# Nanobody replacements against a putative pentatricopeptide from Rosa

Target, a putative pentatricopeptide from Rosa: MKGFSSIMGSEEDVFIGNSLIHFYAECGDLDYARKLFDEMLERNTVSWTSLICGYDSRNMRKEAVSLFFEMVATGIKPNSVTMVCVISACAKLKDVALSERACVYMITTLVPKIQNKIKFV

Starting nanobody, numbered sequentially along the chain: QVQLQESGGGLVQAGGSLRLSCAASGITLSTNAGAWYRQTPGKQRERIAIILVFDFTRYVDSVKGRFTISRDDAKNTMYLQMNSLIPEDTAVYYCNLYKFTEDGTENFWGRGTQVTVSS

The predicted pose of the binder on its target:
Amino acid sequence: MKGFSSIMGSEEDVFIGNSLIHFYAECGDLDYARKLFDEMLERNTVSWTSLICGYDSRNMRKEAVSLFFEMVATGIKPNSVTMVCVISACAKLKDVALSERACVYMITTLVPKIQNKIKFV
Amino acid sequence: QVQLQESGGGLVQAGGSLRLSCAASGITLSTNAGAWYRQTPGKQRERIAIILVFDFTRYVDSVKGRFTISRDDAKNTMYLQMNSLIPEDTAVYYCNLYKFTEDGTENFWGRGTQVTVSS
């Protein structure tokens, strides 16, 4: 990834980087997926969502939630896929206060688009 | 109302250490995210360290291994331990809290504290 990212800084680089993050997350190599994420020159909502959902699917729930809050703090807007993974992770952590804050954020930013599609466990 | 007060800045020789403090009132640090930013004249503020839920931390490469962000829930205070300081670390340092609310994310800023590293 490093040499790949340093050669190209275009939308193709972000698309390829996102695809690799997804691939390694699906393979269970989340350390490498995170390394790729960290080495990208540019990141978009898909970059963040791929890693967040990768953490959630591999039961690294605290990491998924923490990365979501970093995403928001950085100013990157979550999408509906992001929120499904975050709510799933929050529910599995059994942290009611944290789950409520994630839901509040979803309501204030994404509610018209995703509320009916998210199963809140 | 939320107030953030930085302290601990000053003049230090290269290789030295400082610990910055950010005392918060009107907001609970342990359930929110906090960060340290720095700014040199003519440049935009740069986030150099962030502490997140579950105490996950991230740093920009230029400070990794030298700076440590932390917080003390009992004192409602966030810290930045700065070791092995170099002249390039000279800047105004700001604490920042991210509050996640029904209306989105609110940001709160301290007034800043000057850190000057002499060679």

All structures and binding effects here are computed rather than measured.

## Leu52 to Phe

Against the starting design, our initial baseline, Leu52 to Phe brings a large predicted affinity loss. This CDR2 leucine rests against target Phe69 and Glu70, and the mutant cannot be placed reliably on the target. A rigid ring may fit poorly where a branched chain sits.

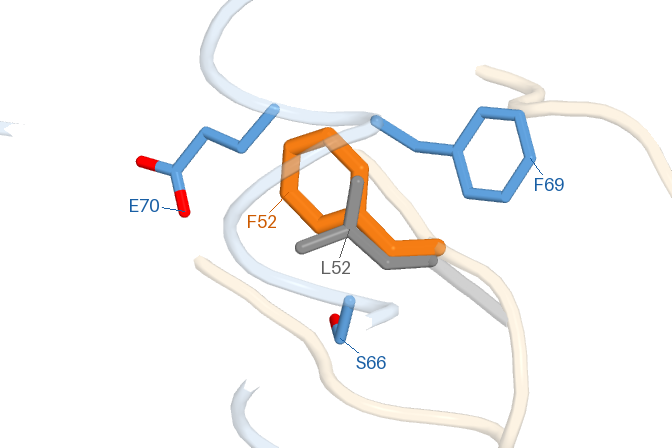
Leu52 to Phe near target Ser66, Phe69 and Glu70, with the old side chain gray, the new one orange and target residues blue. Throughout, dashed lines are the polar contacts of just the one model drawn; the text goes by what most predictions agree on, which may be fewer bonds.

## Gly104 to Ser

For Gly104 to Ser, predicted binding is down. This CDR3 glycine makes no persistent target contact, so lost contacts cannot explain the mutant's uncertain placement. The loop may need glycine's backbone freedom.

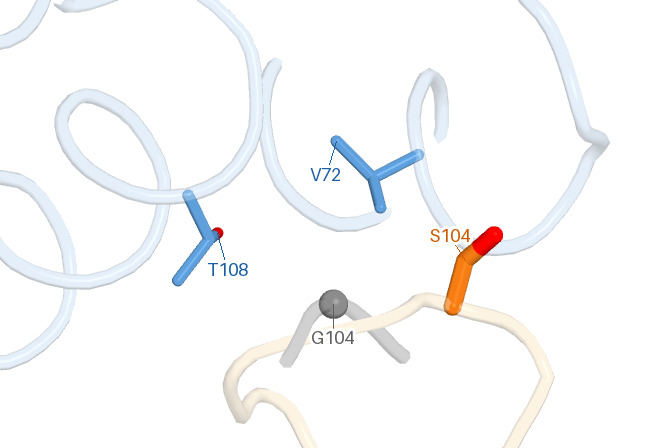
Gly104 to Ser, overlaid on the baseline pose near target Val72 and Thr108.

## Arg58 to Tyr

With Arg58 to Tyr, the nanobody is expected to bind far less readily. Although close to the target's like-charged Arg34, this CDR2 arginine forms salt bridges with target Asp38 and Glu70. Neutral tyrosine cannot make them, which probably explains why no dependable complex emerges.

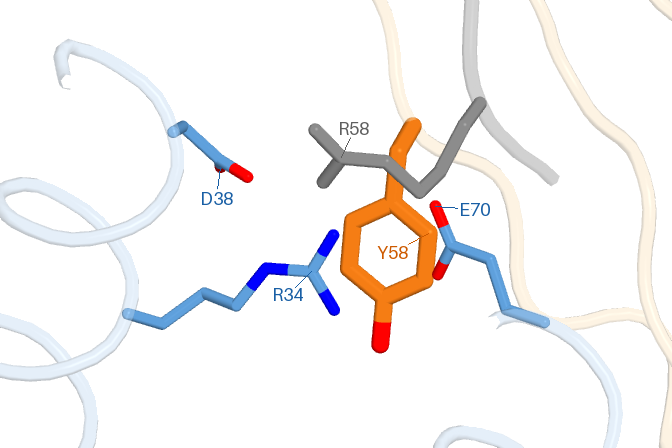
Arg58 to Tyr with target Arg34, Asp38 and Glu70.

## Leu52 to His

Carrying Leu52 to His, the modelled complex appears much less stable than the baseline, and its arrangement is uncertain. Histidine is smaller and more polar than phenylalanine, but it too seems a poor substitute for leucine against target Phe69 and Glu70.

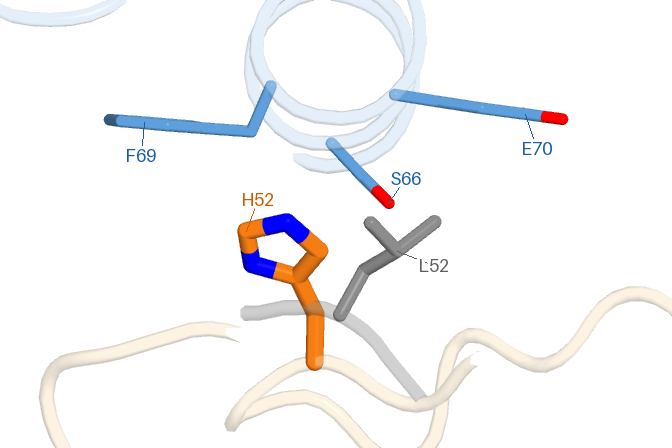
Leu52 to His, overlaid on the baseline pose near target Ser66, Phe69 and Glu70.

## Ile50 to Val

Ile50 to Val points to a large loss of predicted affinity. This CDR2 isoleucine only grazes target Ala73, yet removing one carbon leaves no reliable docking. So light a contact does not account for the result.

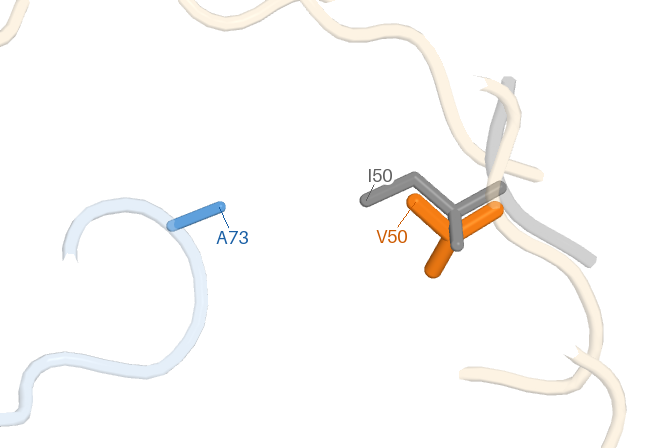
Ile50 to Val beside target Ala73.

## Leu52 to Tyr and Gly104 to Met

For Leu52 to Tyr with Gly104 to Met, computed binding falls sharply, and the mutant finds no convincing position. It puts another ring in place of the leucine beside target Phe69 and again removes the CDR3 glycine. Either change could be responsible.

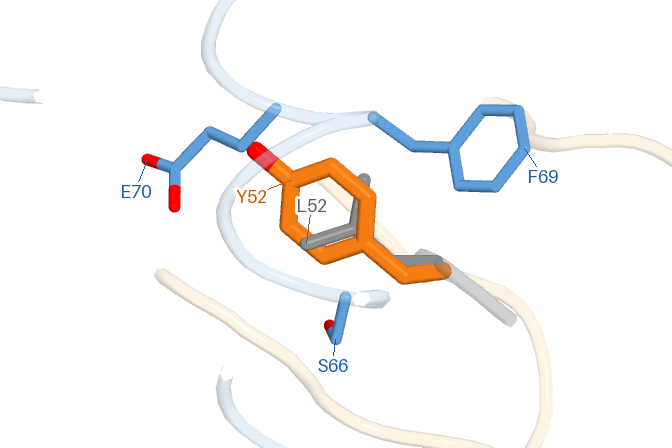
Leu52 to Tyr, overlaid on the baseline pose near target Ser66, Phe69 and Glu70.

## Val53 to Trp

With Val53 to Trp, the nanobody is predicted to bind much less readily. This CDR2 valine nestles against target Val65 and Phe69. The mutant has no trustworthy placement, and I suspect the indole is too bulky for that hydrophobic spot.

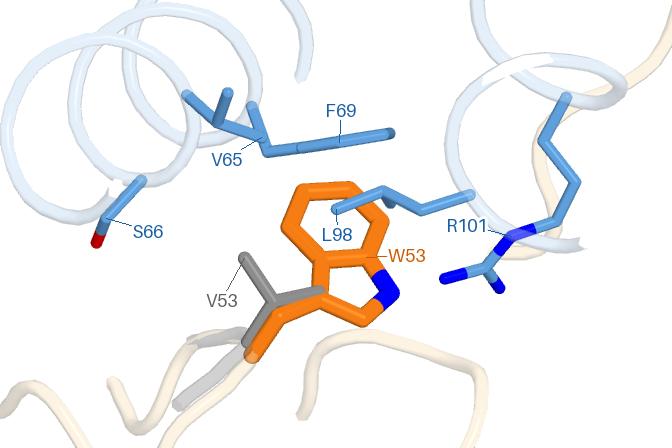
Val53 to Trp, overlaid on the baseline pose near target Val65, Phe69 and Leu98.

## Leu52 to Gly and Glu102 to Thr

Carrying Leu52 to Gly and Glu102 to Thr, the computed complex looks far less stable, with no well-defined geometry. Glycine removes the side chain lying against target Phe69 and Glu70, whereas Glu102 in CDR3 has no lasting contact to lose. Position 52 is the likelier cause, though it is not isolated here.

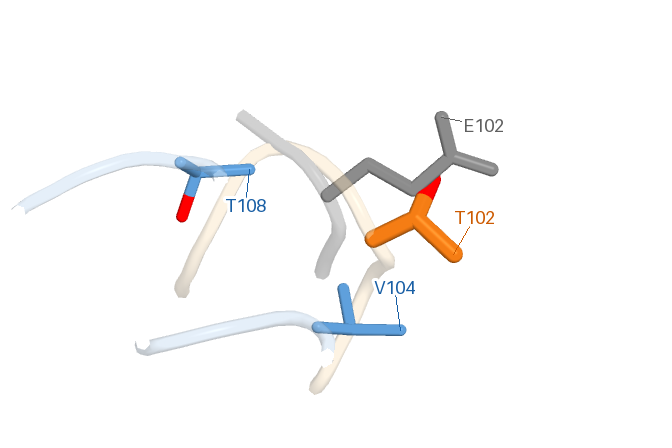
Glu102 to Thr, overlaid on the baseline pose near target Val104 and Thr108.

## Phe56 to Leu

Phe56 to Leu gives a large predicted drop in affinity. This CDR2 ring lies across target Lys62, Glu63 and Ser66, and without it the binding mode becomes uncertain. A broad, flat face probably covers the carbon portions of those polar residues better than leucine can.

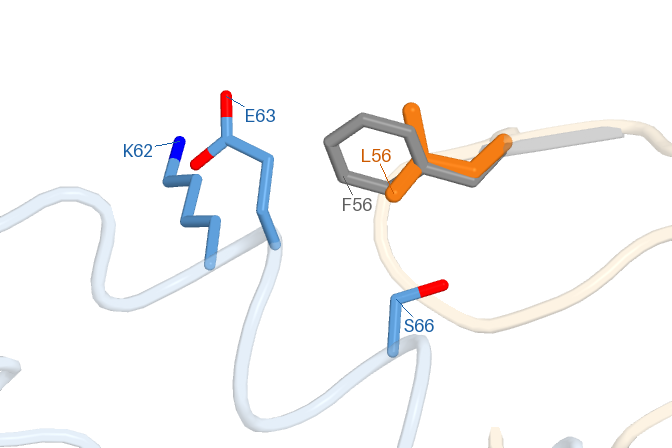
Phe56 to Leu with target Lys62, Glu63 and Ser66.

## Val53 to Pro and Phe54 to Tyr

For Val53 to Pro with Phe54 to Tyr, predicted binding is up, and this mutant becomes the baseline. Pro53 keeps target Phe69 and trades target Val65 for Leu98. Tyr54 retains the old ring's contacts with target Lys62, Val65 and Leu93, adds target Leu98, and hydrogen bonds to target Asp95.

Elsewhere, binder Asn32 gains a hydrogen bond to target Arg101, binder Leu52 reaches target Ser66, and binder Phe100 meets target Tyr105. Proline may stiffen CDR2 while the hydroxyl anchors it, but this mutant cannot apportion the credit.

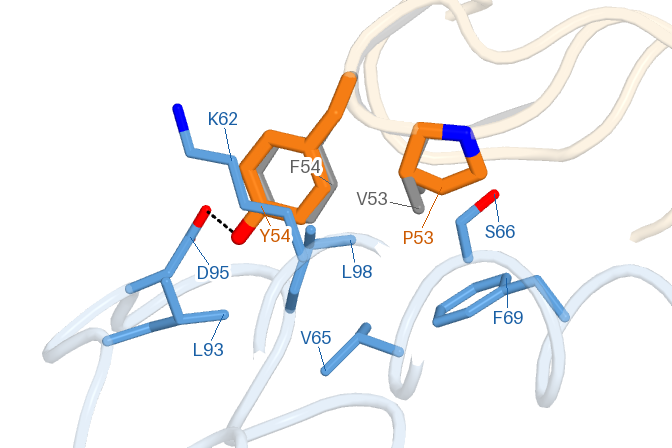
Val53 to Pro and Phe54 to Tyr among target Lys62, Val65, Phe69, Leu93, Asp95 and Leu98.

## Thr101 to Ile

With Thr101 to Ile, the nanobody is expected to bind more readily, so the replacement joins the baseline. Both side chains at this CDR3 position merely brush target Thr108. The gains are at binder Tyr98, which now contacts target Val72 and hydrogen bonds to the backbone of target Phe69. The benefit may therefore be indirect, through the loop's conformation.

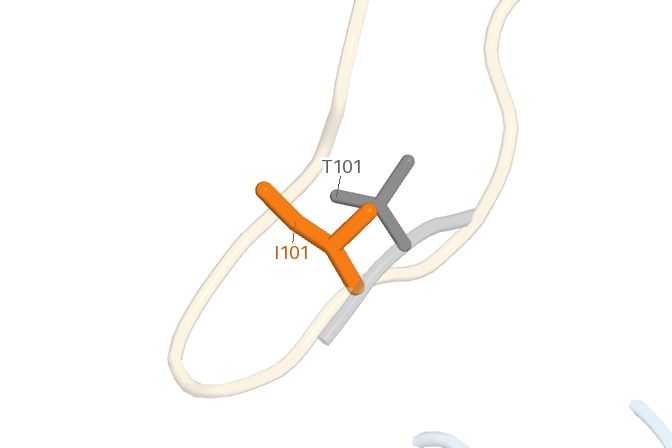
Thr101 to Ile, with no target residue near enough to draw.

## Thr105 to Val

Carrying Thr105 to Val, the modelled complex appears more stable, and this becomes the baseline. The CDR3 threonine only skims target Val72 and Tyr105, whereas valine sits properly against Val72. Swapping a hydroxyl for a methyl plausibly suits that nonpolar neighbour. Binder Asn32 also picks up target Phe69.

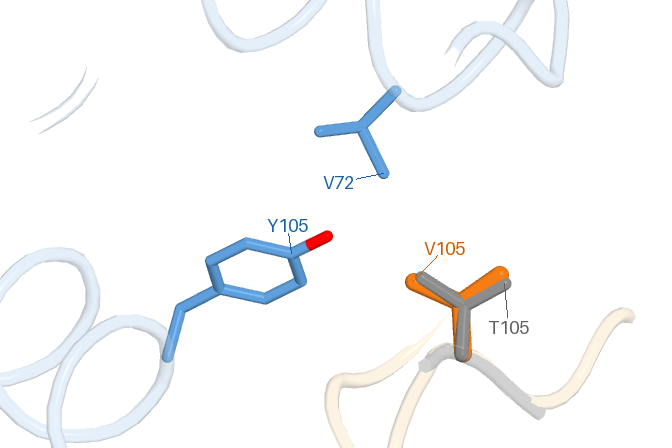
Thr105 to Val beside target Val72 and Tyr105.

## Phe100 to Val

Phe100 to Val incurs a large predicted affinity loss. This CDR3 ring touches target Phe68, Phe69, Val72, Arg101 and Tyr105, and the mutant cannot be docked with confidence. Valine is presumably too short to fill this largely aromatic site.

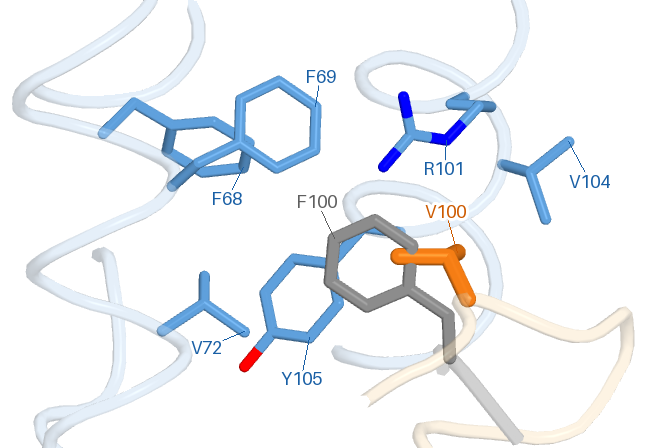
Phe100 to Val among target Phe68, Phe69, Val72, Arg101 and Tyr105.

## Leu52 to Tyr and Arg58 to His

For Leu52 to Tyr with Arg58 to His, computed binding is far down and the placement unreliable. A ring again replaces the leucine against target Phe69, while the short, mostly neutral histidine is unlikely to bridge target Asp38 and Glu70. Their separate costs are unknown.

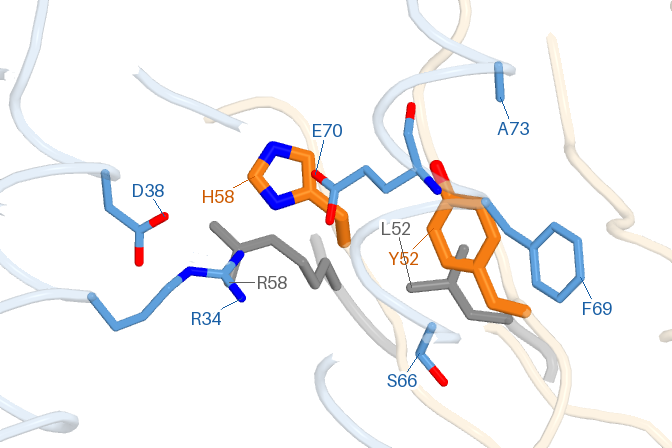
Leu52 to Tyr and Arg58 to His near target Arg34, Asp38, Phe69 and Glu70.

## Tyr98 to Leu

With Tyr98 to Leu, the nanobody is predicted to bind far less readily. Leucine keeps the contacts with target Val72 and Ala73 but cannot hydrogen bond to the backbone of target Phe69, and binder Asn32 loses Phe69 too. Binder Leu52 gains target Ser66, and the backbone of binder Glu102 bonds to target Thr108, but these apparently cannot make up for the ring and its hydroxyl.

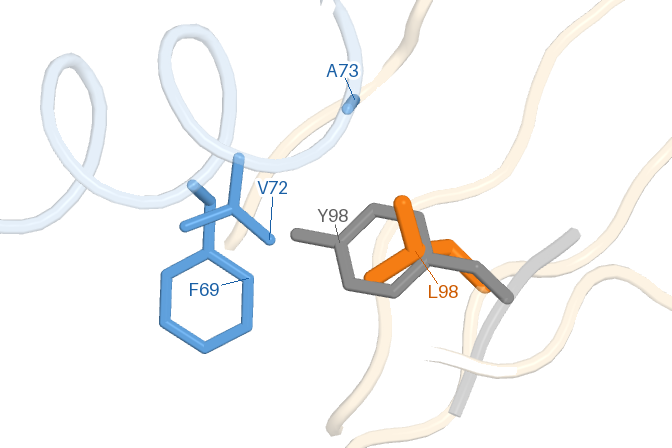
Tyr98 to Leu beside target Phe69, Val72 and Ala73.

## Phe56 to Val and Asp103 to Glu

Carrying Phe56 to Val and Asp103 to Glu, the modelled complex looks much less stable. Val56 keeps only target Ser66, giving up Lys62 and Glu63. In CDR3, Asp103 grazes target Thr108 and Thr109, and Glu103 only the latter.

New hydrogen bonds, from the binder backbone at Pro53 and Glu102 to target Ser66 and Thr108 respectively, do not compensate. Given the Phe56 to Leu result, the missing ring is the likelier cause.

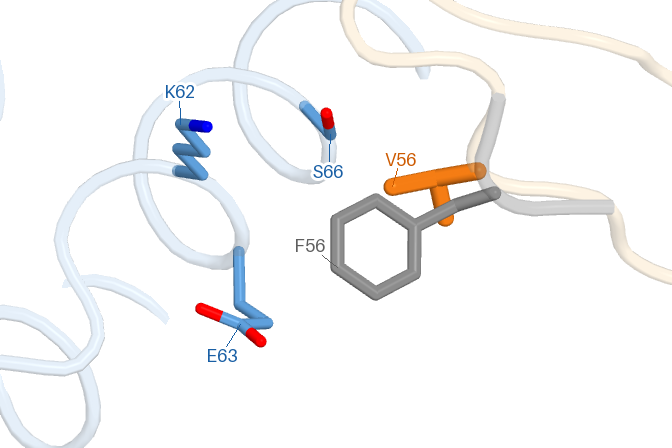
Phe56 to Val with target Lys62, Glu63 and Ser66.

## Tyr54 to Phe

Tyr54 to Phe carries a large predicted affinity penalty. The ring still contacts target Lys62, Leu93 and Leu98, and adds Val65, but the hydrogen bond to target Asp95 is gone. Binder Pro53 also loses target Leu98, and binder Asn32 and Tyr98 lose their hold on target Phe69.

This reversal isolates the hydroxyl, which seems to help seat the wider interface in this background. Pro53's own contribution remains untested.

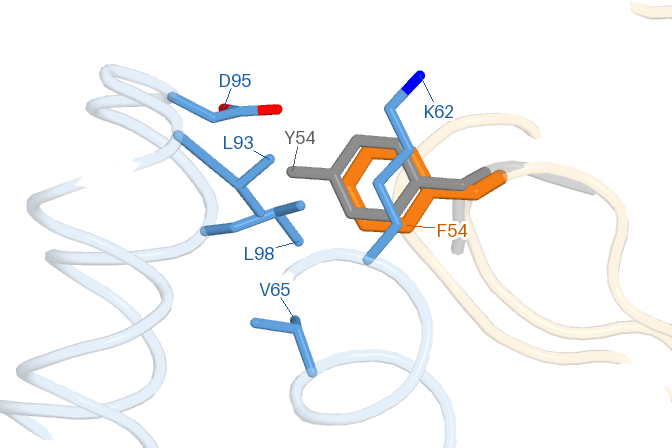
Tyr54 to Phe among target Lys62, Val65, Leu93, Asp95 and Leu98.

## Arg58 to Tyr in the current baseline

For Arg58 to Tyr, predicted binding is again sharply down, with no credible placement. The contacts gained in CDR2 and CDR3 apparently cannot stand in for the salt bridges to target Asp38 and Glu70.

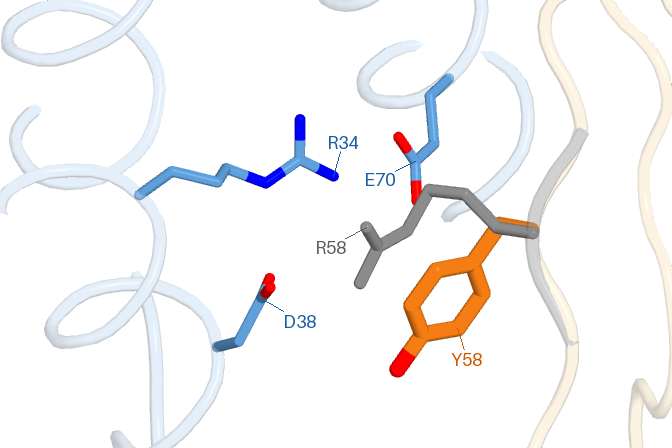
Arg58 to Tyr, overlaid on the baseline pose near target Arg34, Asp38 and Glu70.

## The resulting design

The best design combines Val53 to Pro, Phe54 to Tyr, Thr101 to Ile and Thr105 to Val. It is predicted to bind far better than the start, with a confidently modelled interface.

Its sequence: QVQLQESGGGLVQAGGSLRLSCAASGITLSTNAGAWYRQTPGKQRERIAIILPYDFTRYVDSVKGRFTISRDDAKNTMYLQMNSLIPEDTAVYYCNLYKFIEDGVENFWGRGTQVTVSS

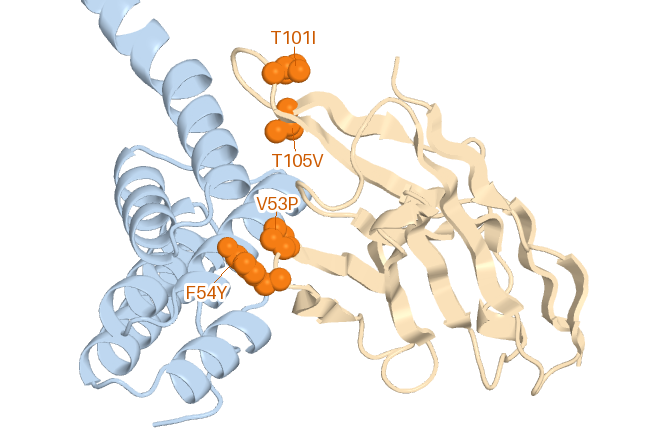
The final complex, with the target pale blue, the binder pale orange and side chains that differ from the start as orange spheres.

## What this target wants

The predictions favor nonpolar cover for the helical surface around target Phe69 and Val72, supplied by binder Leu52, a compact residue at 53, the ring of Phe100 and Val105. They also favor binder Phe56 across target Lys62, Glu63 and Ser66, and isoleucine at binder 101, perhaps to shape CDR3.

Polar anchors appear equally important. Binder Tyr54 bonds to target Asp95, binder Tyr98 to the backbone of target Phe69, and binder Arg58 to target Asp38 and Glu70. The framework's Arg47, never varied, engages target Glu70 and Thr74.

The predictions argue against rings at binder 52, tryptophan at 53, smaller aliphatic residues at 56, 98 or 100, and losing the hydroxyl at 54 or the charge at 58. They also favor keeping binder Ile50 and Gly104, despite how little these touch the target.